The target was a type II toxin-antitoxin system RelE/ParE family toxin from Chromatiaceae.

Target sequence: MCCAVFHYRLLFQINKASHTWPHEPSSLLHDAAETELDQAVAYYESCRQGLGIELADEVYRSVSLAMAFPEAGSPCSMNTRRLLVRRFPFGVIYRVKGQIVQVVAVSDLRRRPGYWCDRLM

Starting nanobody, numbered sequentially along the chain: QVQLVESGGGLVQAGGSLRLSCAASGRIDSKAAWGWFRQAPGKEREFVAVVRVPNGSTDYAHSVKGRFTISRDNAKNTVYLQMNSLKPEDTAVYYCAVNIEEDGGKREEYWGQGTQVTVSS

The two are predicted to dock like this:
């Protein structure tokens, strides 16, 4: 785990007690979505120190919004919704299963839409 | 059951200010979150601001931080969005939303019908 990935996960844990969410945020990312986020953080840190942490913060804000307002995202394929990540060419792809919001992708918007379909099974 | 009514939109010159109001009819519980979102023509709906009832915490879209302020008047069952230093790119329909916990622990999401804000250069 690179230092920037460790940093954003630590900041998430520190901020956890200051948030009042209907669901536990750290349990909501599909393993593949978490991997995509880690890879994106590492990439942007290679571009400029601290930039990957800024990306993680923007992704985290979008995840928090999906949890608070599941209907805010734009509908996309296979009963998923998308919230755009500010400043970066990424989207948070999530689905609602009952009262649970699951993030199925942290998607680079330059990739083919729907590539996450196998994660819904 | 909650109904939300937005008001305060209109036409304003760049650099000006507006205050949007969102009044709720119905019970807002201690676990609620109030949000403002906006949608410009041809664009996806985007987050603007949120205030969370339990701890009063707020968050803002990067593009409006420092210029917009969300606040809540519990006695009037109303949330406000003070918008200062307005720019033409702030032109959009602004929507109020609330997420509340209903009886039995189910969470419900309500949206207003929107109010138009137009910022002329």
């Amino acid at each position: 785990m690179c230092c920037a990935v460790f940093h954003y996960r630590l900041l998430f844990q520190i901020n956890k007690a200051s948030h009042t969410w209907p669901h536990e945020p750290s349990s909501l990312l599909h393993d593949a979505a978490e991997t995509e986020l880690d890879q994106a953080v590492a990439y942007y840190e290679s571009c400029r120190q601290g930039l990957g942490i800024e990306l993680a913060d923007e992704v985290y804000r979008s995840v928090s919004l999906a949890m608070a307002f599941p209907e805010a995202g734009s509908p996309c394929s296979m009963n998923t919704r998308r919230l755009l990540v500010r400043r970066f060419p990424f989207g948070v792809i999530y689905r609602v299963k009952g009262q649970i919001v699951q993030v199925v992708a942290v998607s680079d918007l330059r990739r083919r839409p729907g590539y996450w379909c196998d994660r819904l099974m | 059951q909650v109904q939300l009514v937005e008001s305060g939109g209109g036409l304003v010159q760049a650099g000006g200010s507006l205050r949007l109001s969102c009044a709720a009819s119905g019970r807002i519980d201690s676990k609620a979150a109030w949000g403002w979102f906006r949608q410009a023509p041809g664009k996806e709906r985007e987050f603007v601001a949120v205030v969370r009832v339990p701890n009063g915490s707020t968050d803002y879209a990067h593009s409006v931080k420092g210029r917009f302020t969300i606040s809540r008047d519990n006695a009037k069952n109303t949330v406000y969005l003070q918008m200062n230093s307005l720019k033409p790119e702030d032109t959009a329909v602004y929507y109020c939303a609330v997420n509340i916990e209903e009886d039995g622990g189910k969470r419900e999401e309500y949206w207003g019908q929107g109010t138009q804000v137009t910022v002329s250069s």

All structures and binding effects were predicted by computation, and none was measured experimentally.

In trial 1, the binder mutation D59W greatly reduced predicted binding. D59, in CDR2, had formed a salt bridge with target R61, and the variant had no reliable pose. Replacing a carboxylate with a bulky, neutral ring probably removed a useful charge pair.

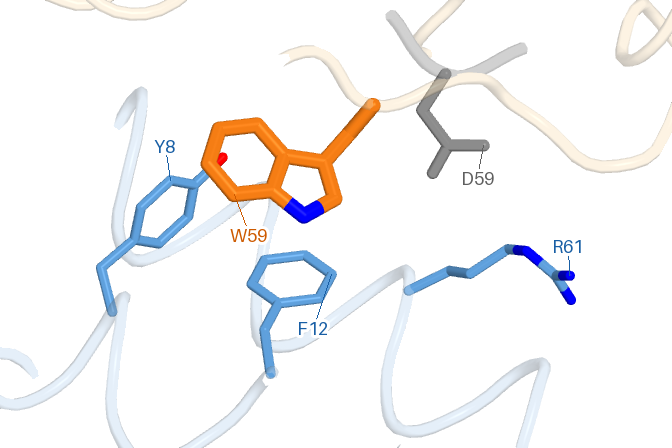
D59W beside target Y8, F12 and R61, with the old side chain gray, the new one orange and target residues blue. Only one of the repeated predictions is pictured each time, with dashes for its possible hydrogen bonds; a bond that most other predictions lack is treated as absent in the text.

Trial 2 combined G35L, N55Q and E109H, and computed binding went down sharply. Binder G35 (CDR1) and N55 (CDR2) had only grazed target F69 and T20, respectively. Binder E109 (CDR3) had packed against target F69 and E71 and hydrogen-bonded to the E71 backbone, despite their like charges. The variant could not be placed confidently, and no single mutation could be blamed.

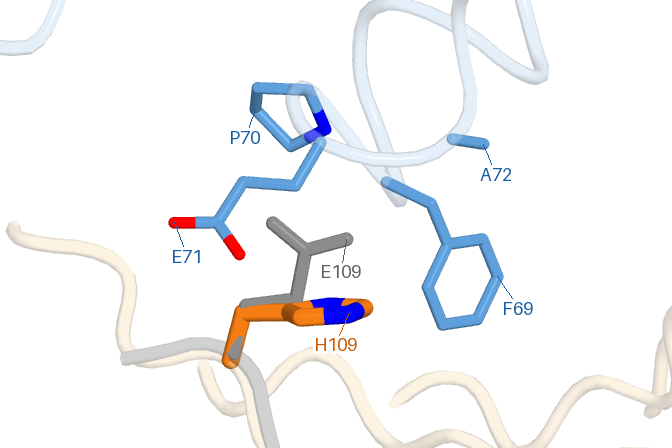
E109H laid onto the parent's pose, with target F69, P70, E71 and A72.

A97V, in trial 3, was predicted to be harmful. The methyl group of A97, in CDR3, had rested against target F69, whereas valine gave no dependable pose. A branched side chain may have been too large for that space.

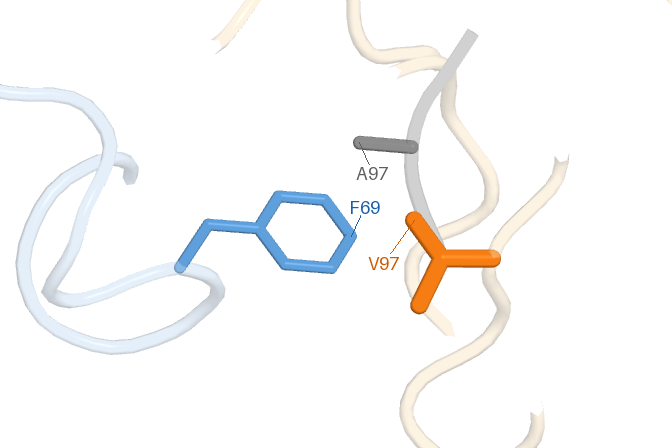
A97V beside target F69.

Trial 4 tested D59S, which strongly reduced predicted binding. Serine could not form the salt bridge to target R61, and the pose became uncertain. With a small and a large replacement both harmful, lost charge seemed a likelier cause than crowding.

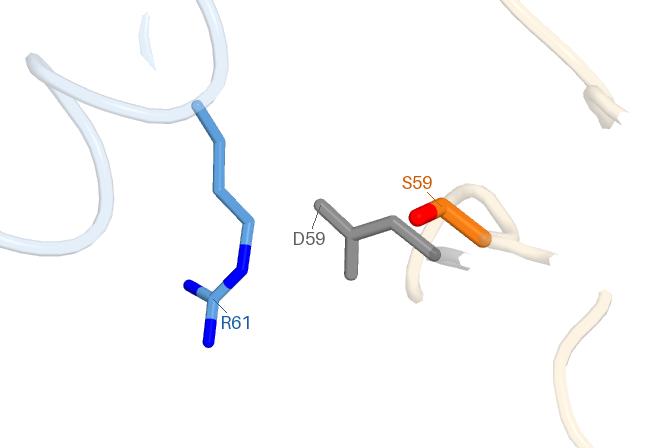
D59S beside target R61.

With N99K in trial 5, computed binding fell steeply. N99, in CDR3, had hydrogen-bonded to the backbone of target A68 and packed against A68 and F69. No reliable pose emerged for lysine, whose long, charged side chain presumably could not reproduce the short amide's fit.

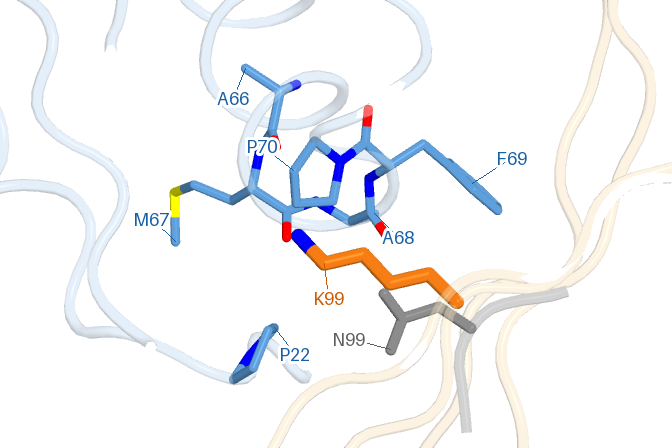
N99K laid onto the parent's pose, with target residues including P22, A68 and F69.

In trial 6, I100V improved predicted binding, and the variant became the parent. Neither side chain at this CDR3 position made steady contact with the target. Elsewhere, binder Y60 gained a backbone hydrogen bond to target R86, and binder K106 and W111 gained packing against target Q99 and E71, respectively. Binder N99 lost its packing against target F69. The benefit was probably indirect, perhaps through the shape of the loop.

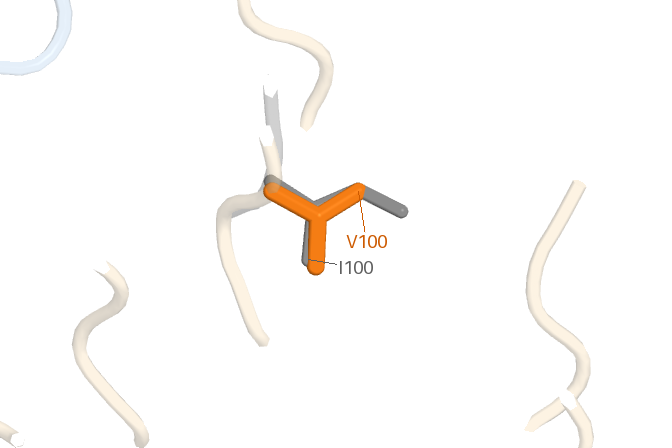
I100V, with no target residue near enough to be drawn.

G35R, in trial 7, was predicted to be very harmful. Glycine had just brushed target F69, and the arginine variant found no confident placement. A long, charged side chain probably had no room beside that aromatic ring.

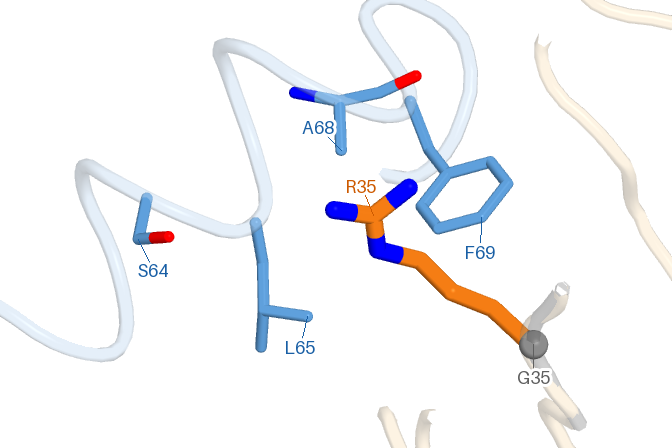
G35R laid onto the parent's pose, with target S64, L65, A68 and F69.

Trial 8 introduced D59Y, and predicted binding was greatly reduced. Tyrosine hydrogen-bonded to target E58 and lay against target R61 and R86, but the salt bridge to R61 was gone. The new contacts apparently did not compensate, consistent with the earlier neutral replacements.

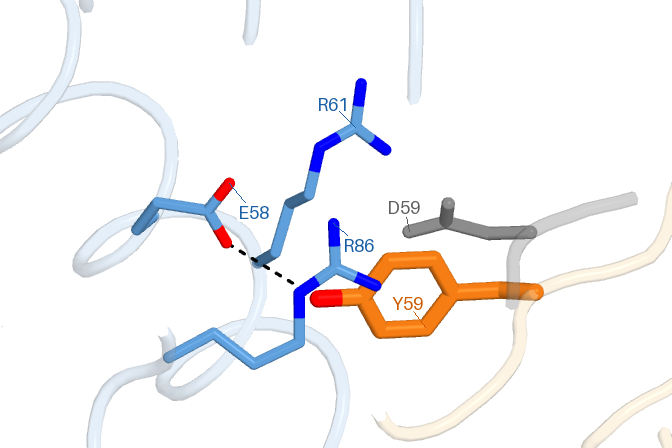
D59Y among target E58, R61 and R86.

N99R sent computed binding far down in trial 9. Asparagine had touched target P22 and hydrogen-bonded to the A68 backbone, whereas arginine lay against target P25, F69 and P70 without that bond. Among other shifts, the contacts gained by binder Y60 and K106 in trial 6 disappeared. As with lysine, a long cation seemed a poor substitute for the amide.

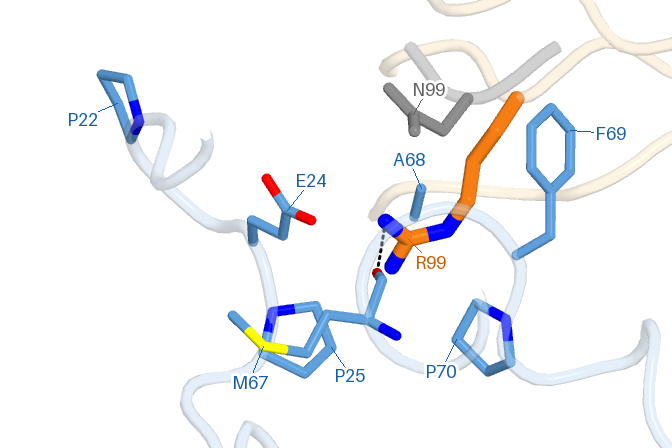
N99R with target residues including P22, P25, A68, F69 and P70.

Trial 10 combined R52W, T58E and R107Q, which improved predicted binding and were all carried forward. In CDR2, R52 had touched target H19 and hydrogen-bonded to S64. Tryptophan instead packed against target W21, S64, L65 and A68, a largely nonpolar surface suited to a broad ring. Binder E58 made a backbone hydrogen bond to target R61, where threonine had no steady contact. In CDR3, Q107 kept arginine's packing against target P22 but lost its backbone hydrogen bond to target Q99.

The pose also shifted. In the binder framework, R45 gained a salt bridge to target E71, and F37 and F47 gained packing against target E71 and A72, respectively. Losses included the salt bridge from binder E44 to target R82. No variant isolated any one mutation's contribution.

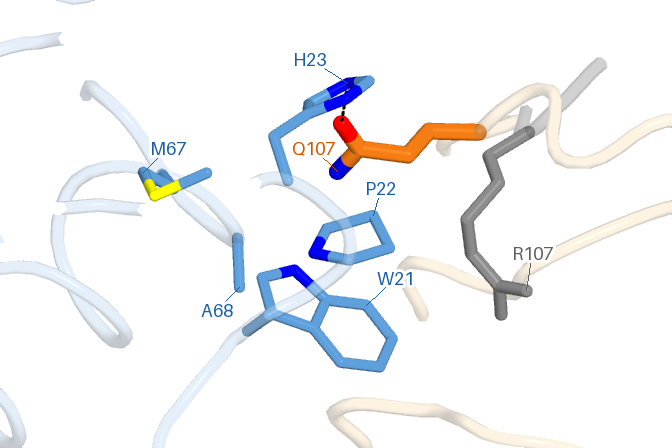
R107Q with target W21, P22, H23, M67 and A68, the old binder laid onto the new pose.

In trial 11, P54I greatly improved predicted binding and was retained in the parent. Proline at this CDR2 position had made no steady contact, whereas isoleucine packed against target P22. Binder K31 also gained contact with target P22 and H23, and binder V50 with target F69. Added nonpolar contact and a less constrained backbone may both have helped. Binder W52 lost contact with target A68, as did binder N99 with target W21. Binder D59 still touched target R61 but lost the salt bridge, which was evidently dispensable in this setting.

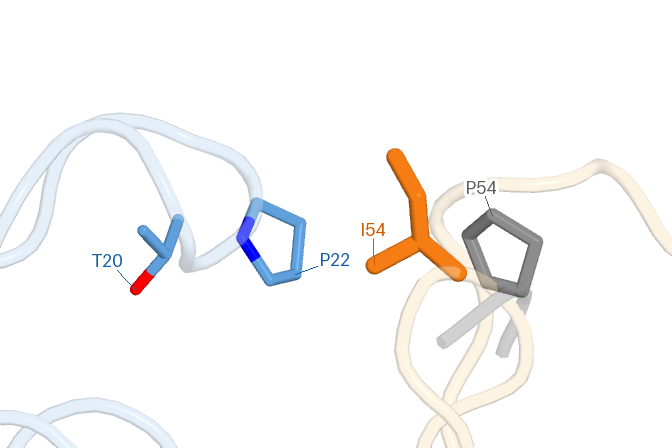
P54I with target T20 and P22, the old binder laid onto the new pose.

G35A left predicted binding essentially unchanged in trial 12, and the parent was kept. Alanine packed against target F69, which glycine had scarcely reached. There appeared to be room for a methyl group, but no clear gain from it.

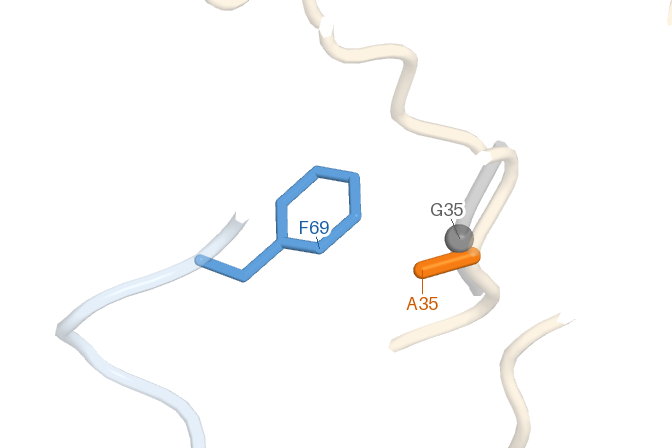
G35A beside target F69.

Trial 13 brought together S57K, A97V and E101D, and computed binding dropped sharply. Binder S57 (CDR2) had packed against target W21 and binder A97 against target F69, while binder E101 (CDR3) had only skimmed target H23. The variant had no trustworthy pose. A97V, harmful alone in an earlier parent, may have contributed, but the three effects were not separated.

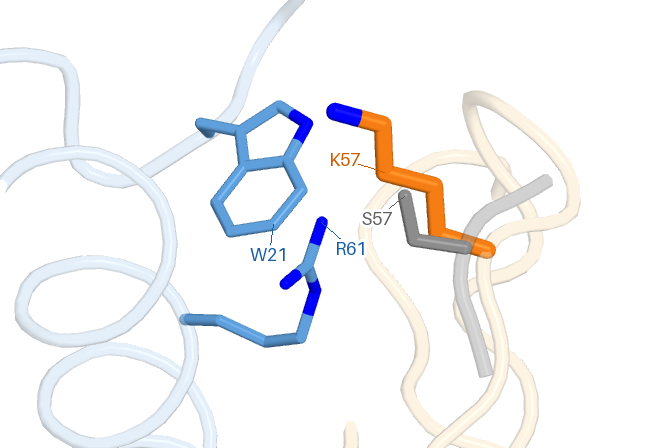
S57K beside target W21 and R61.

N55D reduced predicted binding in trial 14. Asparagine had hydrogen-bonded to the backbone of target T20, whereas aspartate held no steady contact, possibly because a carboxylate cannot donate a hydrogen bond. Binder K31 gained a backbone hydrogen bond to target T20 but lost its packing against P22 and H23, and binder W52 also lost contact with target P22.

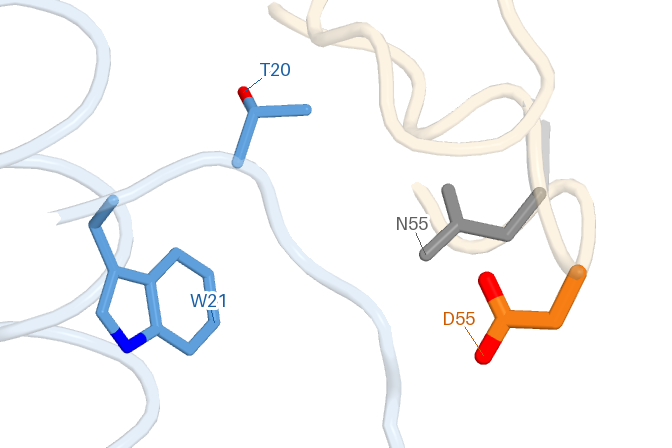
N55D beside target T20 and W21.

In trial 15, E109P was predicted to be harmful. Proline preserved the packing against target F69, but binder R45 and Q107 no longer packed against target E71 and H23, respectively. Its rigid ring may have distorted the end of CDR3.

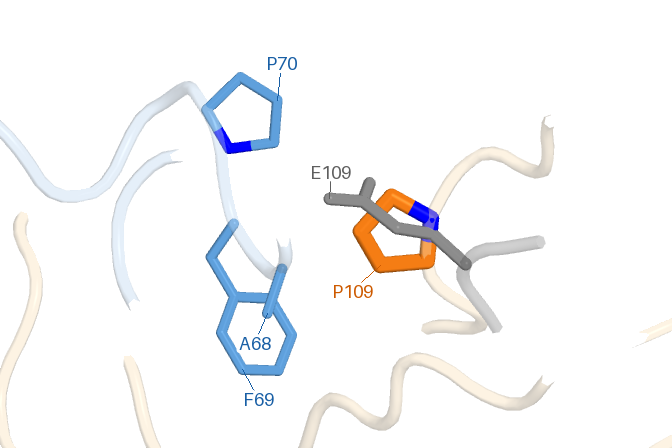
E109P beside target A68, F69 and P70.

Trial 16 tested G35Y, and computed binding went down greatly. The binder adopted a different pose, with tyrosine against target L84, whereas glycine had been near target F69. This again suggested that the parent's pose could not accommodate a large side chain here.

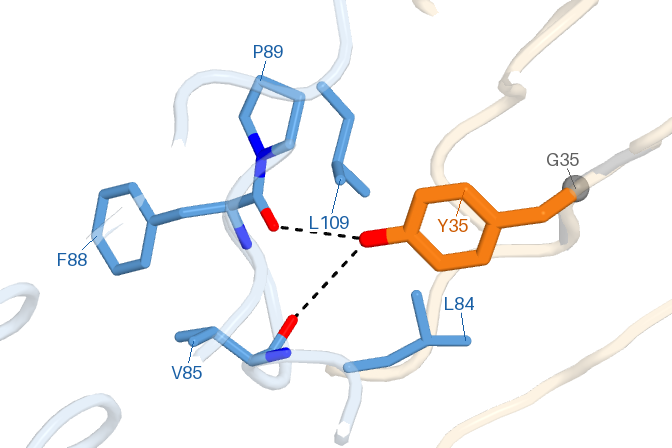
G35Y with target L84, V85, F88, P89 and L109, the old binder laid onto the new pose.

W34Y, in trial 17, was predicted to be harmless but offered no clear gain, so the parent was kept. Both aromatic residues at this CDR1 position made only marginal contact with target F69, which probably explained the tolerance.

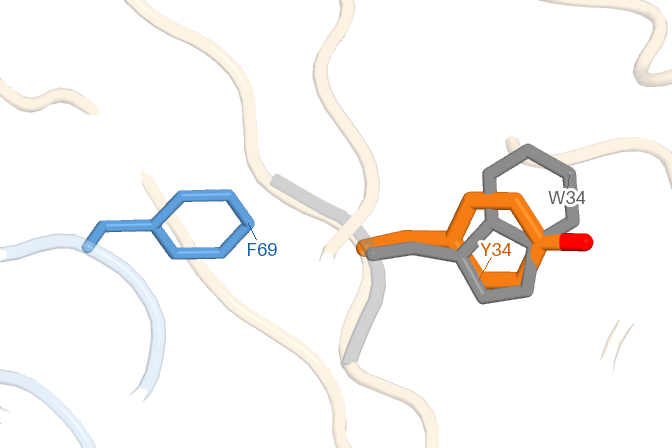
W34Y beside target F69.

The best design came from trial 11 and carried R52W, P54I, T58E, I100V and R107Q. Its interface was modelled confidently, and its predicted binding was greatly improved over the start.

Final sequence: QVQLVESGGGLVQAGGSLRLSCAASGRIDSKAAWGWFRQAPGKEREFVAVVWVINGSEDYAHSVKGRFTISRDNAKNTVYLQMNSLKPEDTAVYYCAVNVEEDGGKQEEYWGQGTQVTVSS

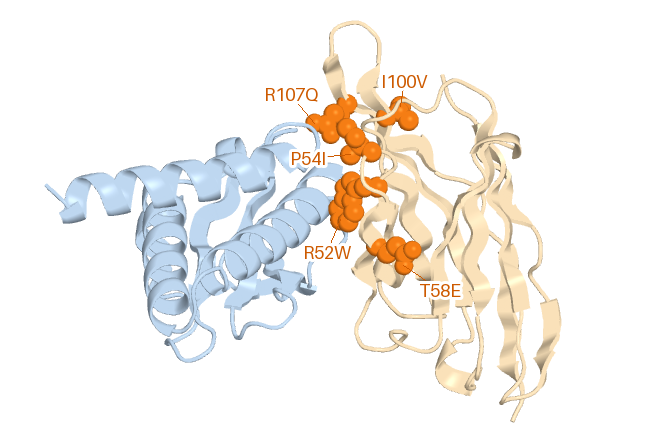
The final complex, with the target pale blue, the binder pale orange and side chains that differ from the start as orange spheres.

Overall, the predictions favored a close, largely nonpolar fit around target F69, supplied by binder A33, F37, V50, A97, N99 and E109. In that part of the binder they favored glycine or alanine at 35, alanine at 97, and asparagine at 99 to bond with the target A68 backbone. Along target T20 to H23, they favored nonpolar I54 and the N55 amide on the binder, accompanied by K31 and by aromatic W52, whose individual benefit was not established. Binder R45 paired with target E71, and aspartate was preferred at binder position 59 beside target R61, although that salt bridge did not persist. The binder changes to avoid, according to the predictions, were bulk at 35, valine at 97, long cations at 99, neutral replacements at 59, aspartate at 55 and proline at 109.